# Substitutions in a minibinder against CutA

The target is the divalent-cation tolerance protein CutA from a Spirochaetales bacterium.

Target sequence: MEEDYGLAIISSPAEAAETLARALVENHAAACVQIIRDASTLYYWKGQVHFDTECILMVKTLESRLEKIKLLLKELHPYEVPELIFLRITGGSERYLEWLRNTVHHGDDAVPTL

Starting minibinder: GEMERAARELREAAEKLMESEEYRIYAESIYGIAERTLVKGPAPRYSAEAFRRLVRRARRGIEEAERRR

The predicted pose of the binder on its target:
Amino acid sequence: MEEDYGLAIISSPAEAAETLARALVENHAAACVQIIRDASTLYYWKGQVHFDTECILMVKTLESRLEKIKLLLKELHPYEVPELIFLRITGGSERYLEWLRNTVHHGDDAVPTL
Amino acid sequence: GEMERAARELREAAEKLMESEEYRIYAESIYGIAERTLVKGPAPRYSAEAFRRLVRRARRGIEEAERRR
């Protein structure tokens, strides 16, 4: 079974960002989550333009984990419609991608030798 | 209204859950969401339904913490 590497991008209010990131990693929905703080977001919502300061979560994961990510966001995210965009990673360093896959599959102590 | 009630329930659950070291980070997070909502009004993309899901999760954490004592 082929499993694509992926980057999920999730928007979060600052108050939820660490909790979401921890849940994603601890439930093996991601190998790594980087939290980018103080993102200025301009967006259209229910008939009006808004400007918010929020966080962006950069989630290194596998496509097979996307449904688990969706479930975790439904349980833990305070937004009515949380941003979740998935991008396939079409390349990268072989050792890093191997680490990513092993970590998501509960092999986080396994350091690939090559 | 509905958001204010949900936020008050969330704050109450967060306060109880803060007694647990295991869940403290989560409790602080949801306390912050609730407190900001009650003081400054809800962020535009917040929803009462999402807050109620957070309350249910927090209440499960309270029960789990109590069983372990």
């Amino acid at each position: 079974m082929e499993e694509d590497y992926g980057l999920a991008i999730i928007s979060s209010p600052a108050e939820a960002a660490e909790t979401l990131a921890r849940a994603l990693v601890e439930n093996h929905a991601a190998a790594c989550v980087q939290i980018i703080r103080d993102a200025s977001t301009l967006y259209y919502w229910k008939g009006q333009v808004h400007f918010d300061t929020e966080c962006i979560l950069m989630v290194k994961t596998l496509e097979s984990r996307l449904e688990k990510i969706k479930l975790l966001l439904k349980e833990l995210h305070p937004y009515e419609v949380p941003e979740l965009i998935f991008l396939r990673i079409t390349g990268g360093s072989e050792r890093y991608l191997e680490w990513l896959r092993n970590t998501v599959h509960h092999g986080d102590d396994a350091v690939p030798t090559l | 209204g509905e958001m204010e009630r949900a936020a008050r329930e969330l704050r109450e659950a967060a306060e109880k859950l803060m007694e647990s070291e295991e869940y403290r980070i989560y409790a602080e997070s949801i306390y912050g969401i609730a407190e900001r909502t009650l003081v400054k009004g809800p962020a535009p993309r917040y929803s009462a339904e999402a807050f109620r899901r957070l309350v249910r999760r927090a209440r499960r954490g309270i029960e789990e913490a109590e069983r372990r004592r």

All structures and effects described here come from modelling, and none has been checked in the lab.

## Helices 2 and 3

The first design changes I to A at position 25 and F to Y at position 51, and is predicted to destabilize the complex severely. In the starting binder, I25 in helix 2 rests against target R22, while F51 in helix 3 only grazes target P78. Alanine removes most of a greasy side chain and tyrosine adds a polar hydroxyl. The variant cannot be placed reliably on the target, so there are no new contacts to show which matters more. The starting binder remains the reference, the design to beat.

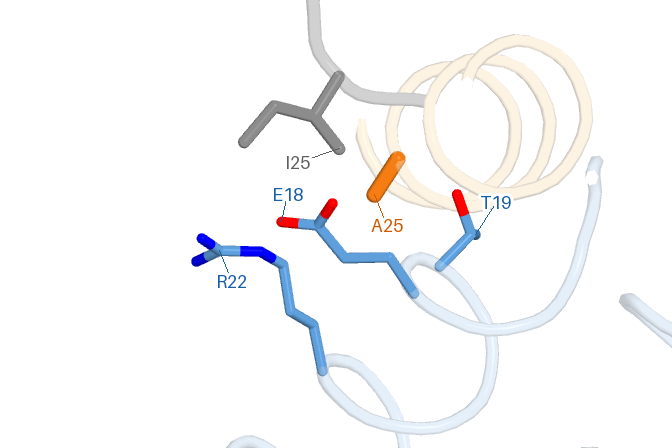
I to A at position 25, overlaid on the earlier pose near target E18, T19 and R22, with the old side chain gray, the new one orange and target residues blue. Throughout, dashed lines are the polar contacts of just the one model drawn; the text counts only contacts that most of the models share.

Changing A to K at position 50, in helix 3, is predicted to stabilize the complex. Alanine reaches only target P78. Lysine keeps that contact, lies along target K74 and hydrogen bonds to the backbone of target H77 and Y79. Its amine probably suits the backbone carbonyls where the target's helix turns into a loop. Although binder R53 loses its hydrogen bond to the target's K74 backbone, this design becomes the reference.

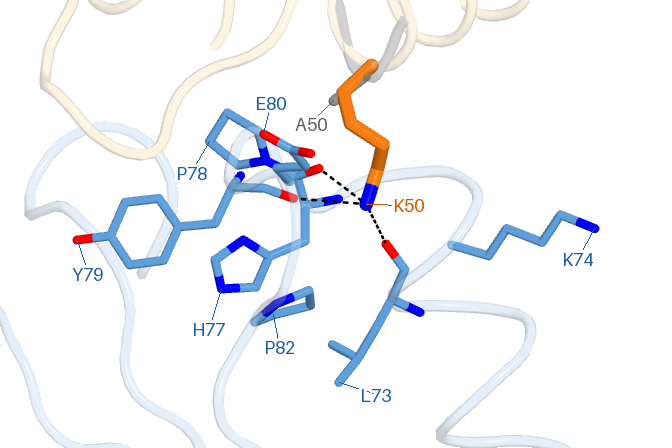
A to K at position 50, beside target K74, H77, P78 and Y79.

With G to S at position 61 and E to D at position 64, predicted stability is essentially unchanged. Both sit farther along helix 3, without a lasting target contact before or after. Binder K50 trades its backbone hydrogen bond from target Y79 to K74, to no apparent benefit, and the reference stays.

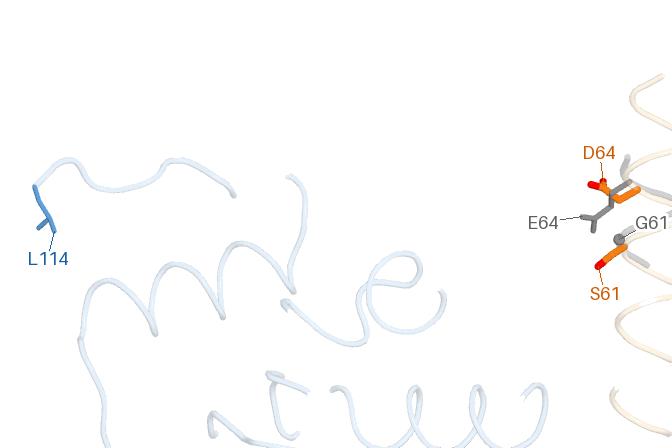
G to S at position 61 and E to D at position 64, with target L114.

## The loop before helix 3 and its neighbours

Y to S at position 23, together with P to Y at position 44, is predicted to destabilize the complex. Loop position 23 stays clear of the target. Binder Y44 does what P44 does, hydrogen bonding through its backbone to target W45 and leaning on target H50. The contacts do not explain the loss, though proline may help by stiffening the loop. Neither substitution is kept.

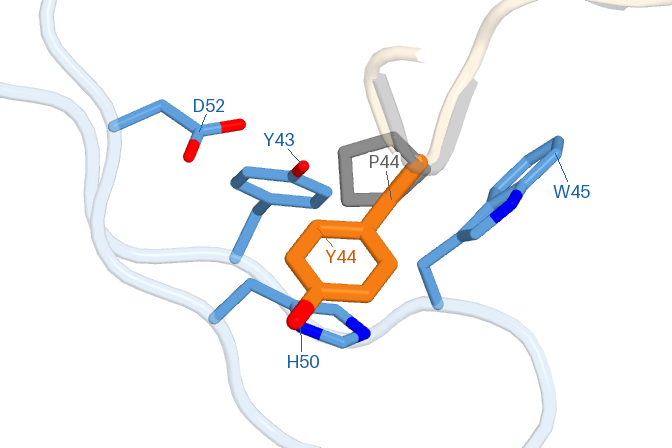
P to Y at position 44, near target Y43, W45, H50 and D52.

The next design pairs I to S at position 25 with S to R at position 47, and is also expected to destabilize the complex. Binder I25 lies against target E18 and R22, whereas the small, polar serine merely brushes T19. In the loop, binder R47 keeps serine's contact with target E80 and adds a salt bridge, but brings its positive charge near target K46. Lost packing, repulsion or both could outweigh that bridge, and the pair is dropped.

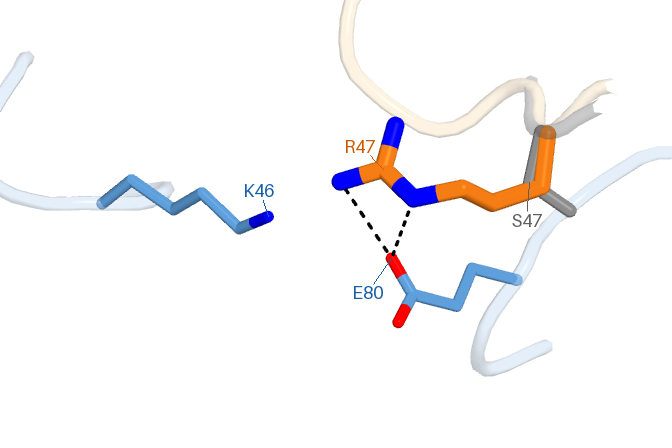
S to R at position 47, with target K46 and E80.

## The target-facing side of helix 3

Destabilization is again the prediction for R to Y at position 53 with R to Q at position 57. Binder R53 lies against target K74, despite their like charges, and forms a salt bridge with E75. Tyrosine touches E75 but has no charge to offer it. Binder R57 lies against target L76 and L114, while the shorter glutamine only skims E75. Losing that long side chain's nonpolar contacts is a plausible cost, although the substitutions cannot be separated. The reference holds.

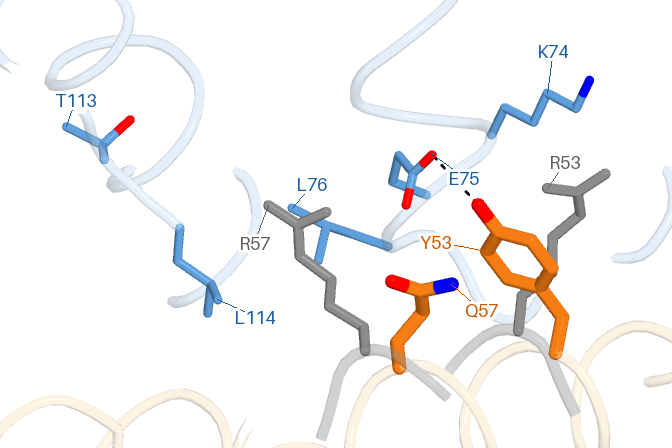
R to Y at position 53 and R to Q at position 57, near target K74, E75, L76 and L114.

Combining P to A at position 44 with K to S at position 50 is predicted to destabilize the complex. Binder A44 preserves the contacts with target W45 and H50. Binder S50 touches target P78 and hydrogen bonds to its backbone, but gives up lysine's links to K74, H77 and Y79. A salt bridge gained between binder R36 and target E15 does not make up the difference. Since lysine helps on its own, its removal is the likelier cause, and the reference keeps it.

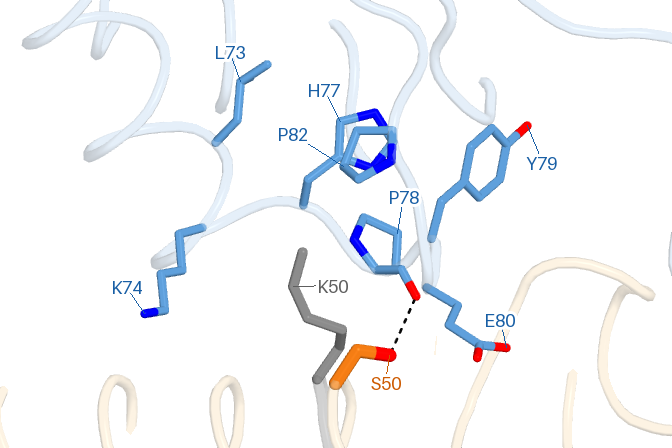
K to S at position 50, beside target K74, H77, P78 and Y79.

F to L at position 51 and G to L at position 61 are together predicted to stabilize the complex. Direct contacts say little about why: binder L51 grazes target P78 just as phenylalanine does, and L61 stays off the target. Leucine favors a helix far more than glycine, so helix 3 may be firmer, or the binder's core may fit together better. Elsewhere, binder R53 regains its hydrogen bond to the target's K74 backbone, and binder R45 loses its salt bridge to target D52. Both leucines enter the reference.

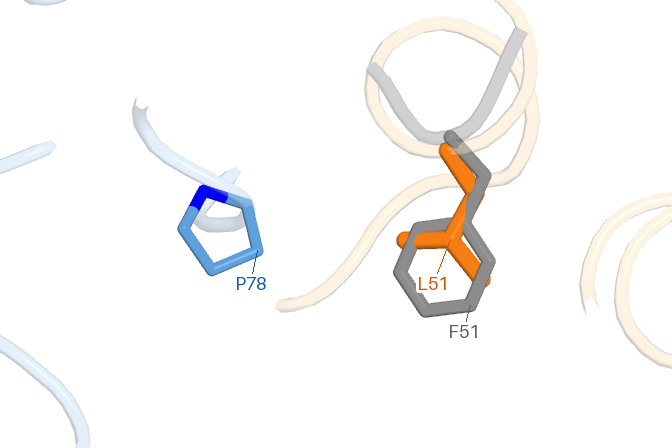
F to L at position 51, next to target P78.

## Around the edge of the interface

A design with K to E at position 40 and A to G at position 43 is predicted to destabilize the complex. Neither the helix 2 position nor the loop position holds a contact with the target, and binder R45 even recovers its bridge to target D52. The cause may be indirect, such as the charge reversal or a floppier loop just ahead of binder P44 and R45. The pair is not carried forward.

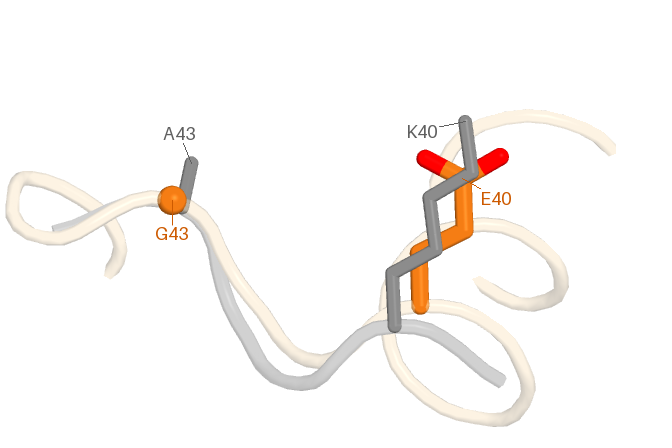
K to E at position 40 and A to G at position 43, with no target residue near enough to draw.

R to E at position 68 leaves the modelled stability about where it is. This end of helix 3 does not engage the target with either charge. The bridge from binder R45 to target D52 returns without a clear gain, and the reference is unchanged.

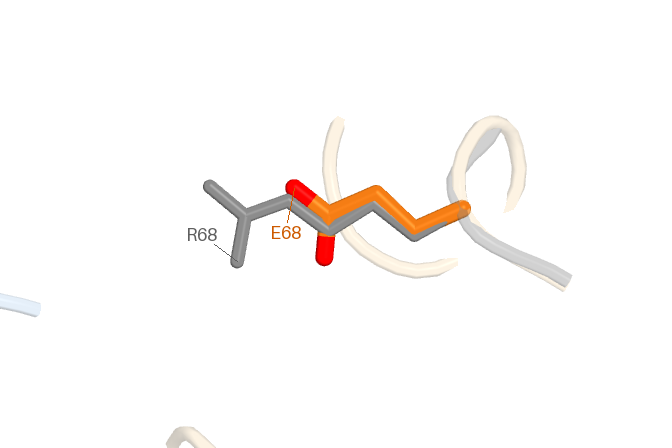
R to E at position 68, with no target residue close by.

For K to E at position 16 plus A to G at position 43, the prediction is a destabilized complex. Position 16, in helix 1, is away from the target, as is position 43. Binder I33 and R36 gain contact with target E15, while binder R60 loses its salt bridge to target E75. Glycine at 43 is common to this design and the earlier unfavorable pair, which casts suspicion on it. Both substitutions are discarded.

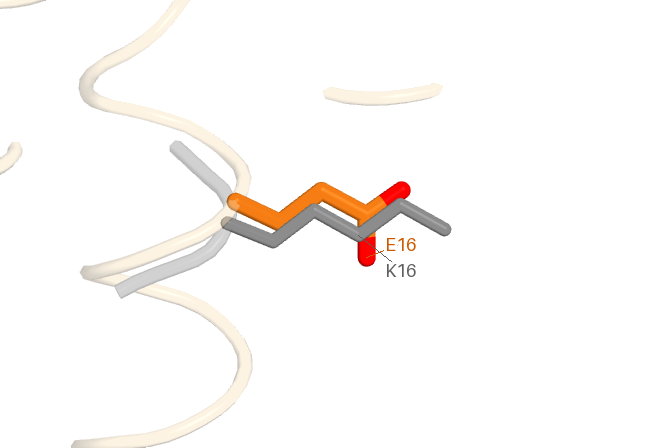
K to E at position 16, with no target residue in range.

On its own, K to E at position 40 is predicted to neither stabilize nor destabilize the complex appreciably, so the reference stays. Glutamate, like lysine, makes no lasting target contact here. This points to glycine at 43 as the trouble in their earlier pairing, perhaps because a more flexible loop is costlier to fix in its bound shape.

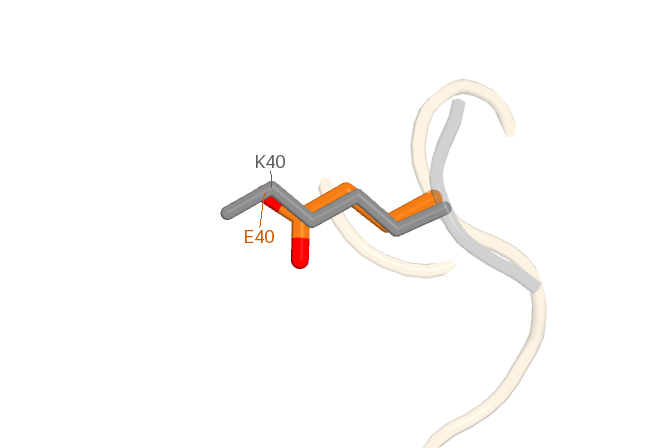
K to E at position 40, with no target residue nearby.

## The surface around target E15 and P78

S to A at position 29 with Y to M at position 46 is expected to destabilize the complex. Binder S29, in helix 2, hydrogen bonds to target T19 and the backbone of E15, and alanine has no hydroxyl to do either. In the loop, binder M46 still meets target P13, P78 and Y79, but a flexible chain may fit those rings less well than a flat aromatic does. Binder R45 also loses its hydrogen bond to target Y79. The reference stands.

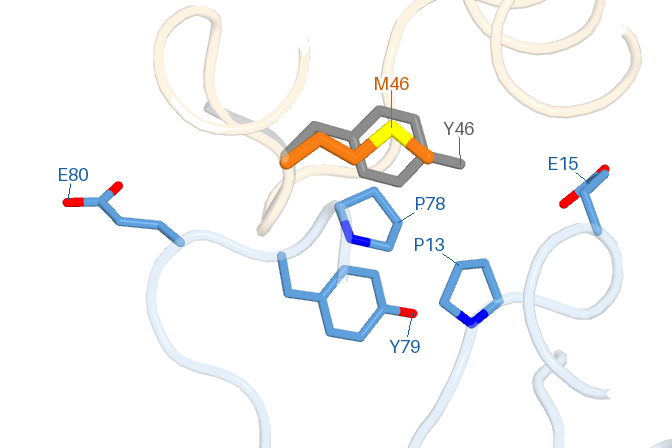
Y to M at position 46, among target P13, P78 and Y79.

Substituting R to K at position 36 and Y to W at position 46 is predicted to destabilize the complex. Locally it looks harmless: binder K36, in helix 2, forms a salt bridge with target E15, which arginine hardly reaches, and W46 keeps tyrosine's partners. However, binder R53 loses its hydrogen bond to the target's K74 backbone and R60 its bridge to target E75. The larger ring may nudge helix 3 out of position. Neither substitution is retained.

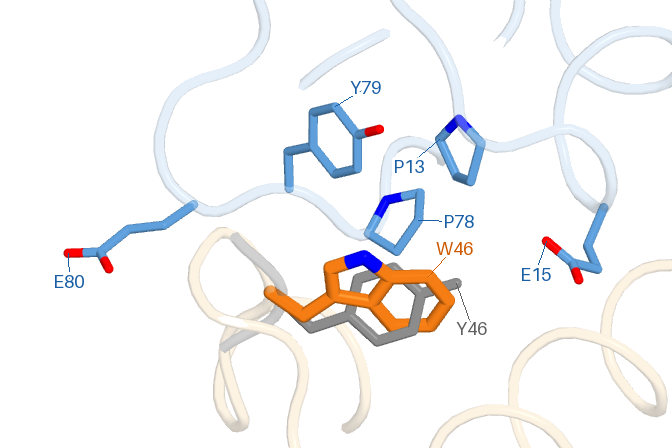
Y to W at position 46, among target P13, P78 and Y79.

A large destabilization is predicted for S to N at position 29 with R to Y at position 53. Binder N29 still hydrogen bonds to target T19 but no longer to the E15 backbone, suggesting that this spot suits a smaller donor. Binder Y53 touches target E75 but gives up arginine's salt bridge to it and its contacts with K74. The bridge from binder R60 to target E75 also goes. With both helices affected, the blame cannot be assigned, and the design is set aside.

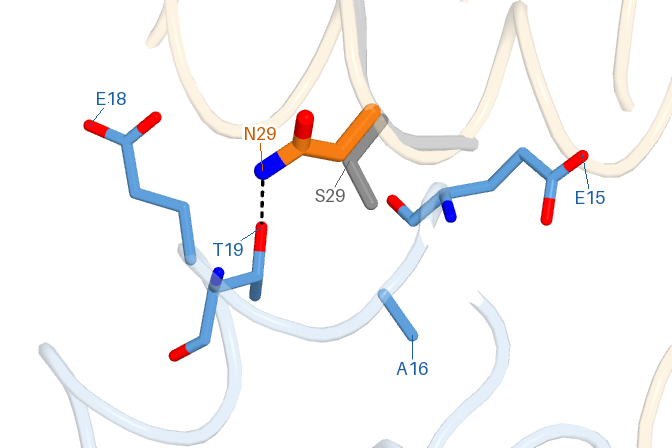
S to N at position 29, near target E15, A16, E18 and T19.

Y to F at position 46, combined with R to V at position 53, is predicted to stabilize the complex. Binder F46 keeps the contacts with target P13, P78 and Y79, so the hydroxyl appears dispensable. Binder V53 touches target E75, forfeiting arginine's salt bridge and hydrogen bond but removing a positive charge from beside target K74. Tyrosine removes that charge too, so valine's compactness may matter, or phenylalanine may supply the gain. Binder K50 now hydrogen bonds to the backbone of target K74 and H77. This becomes the reference.

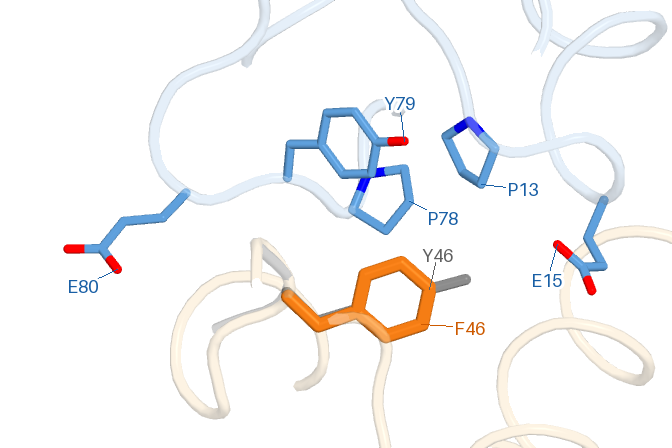
Y to F at position 46, among target P13, P78 and Y79.

Changing F to D at position 46 and K to Y at position 50 is predicted to destabilize the complex sharply. No dependable bound arrangement emerges, so the explanation rests on the old contacts. Aspartate would put a charge into the largely nonpolar patch that binder F46 covers, and tyrosine lacks the flexible reach and amine that K50 offers the target backbone. Both are rejected.

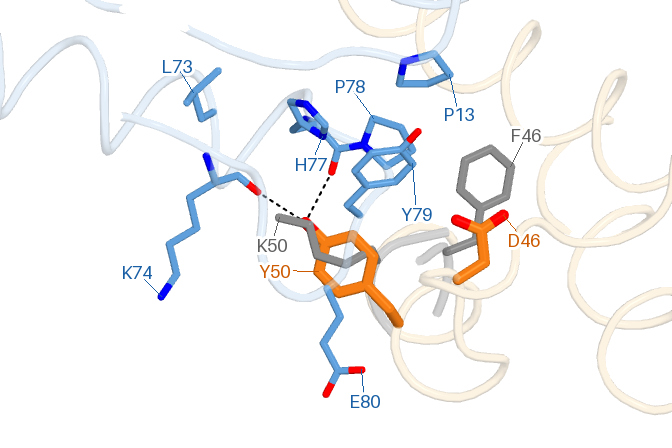
K to Y at position 50 and F to D at position 46, with target P13, K74, H77, P78 and Y79.

## The interface as a whole

The best design carries Y to F at position 46, A to K at position 50, F to L at position 51, R to V at position 53 and G to L at position 61. It has a confidently modelled interface and is predicted to form a much more stable complex than the starting binder.

Final sequence: GEMERAARELREAAEKLMESEEYRIYAESIYGIAERTLVKGPAPRFSAEKLRVLVRRARRLIEEAERRR

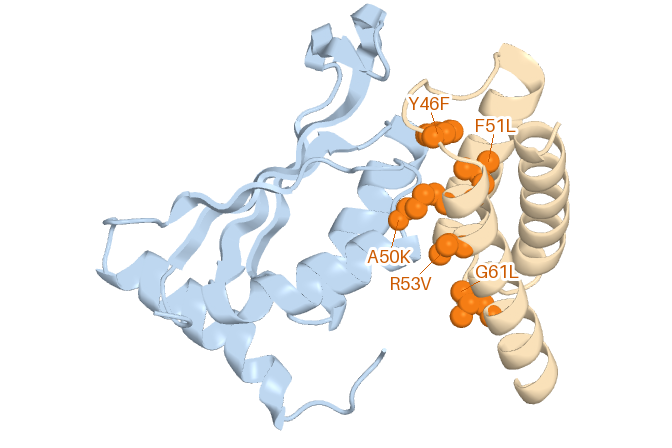
The final complex, with the target pale blue, the binder pale orange and side chains that differ from the start shown as orange spheres.

The predictions favor a binder that surrounds target P78 with nonpolar side chains: I33, L54 and a medium-sized aromatic at 46. The best-supported single choice is lysine at 50, reaching the backbone of target K74 and H77. Helix 2 appears to need a bulky hydrophobe at 25 against target R22 and a small hydroxyl at 29 for target E15 and T19. Along helix 3, the favored combination has leucines at 51 and 61, a compact residue at 53 and a long one at 57 against target L76.

Binder Y26, R45 and R60 are never varied, so their roles are read from the models alone. Y26 covers target T19 and L76, R45 lies against target Y43, W45 and Y79 while pairing with E54, and R60 pairs with target E75.

The predictions argue against glycine at 43 and, less directly because these come in pairs, against replacing binder P44 or S29, shrinking 25, or placing tyrosine at 53 or aspartate, methionine or tryptophan at 46. An extra salt bridge is no assurance of a more stable modelled complex, and charge reversals at 40 and 68 make little predicted difference.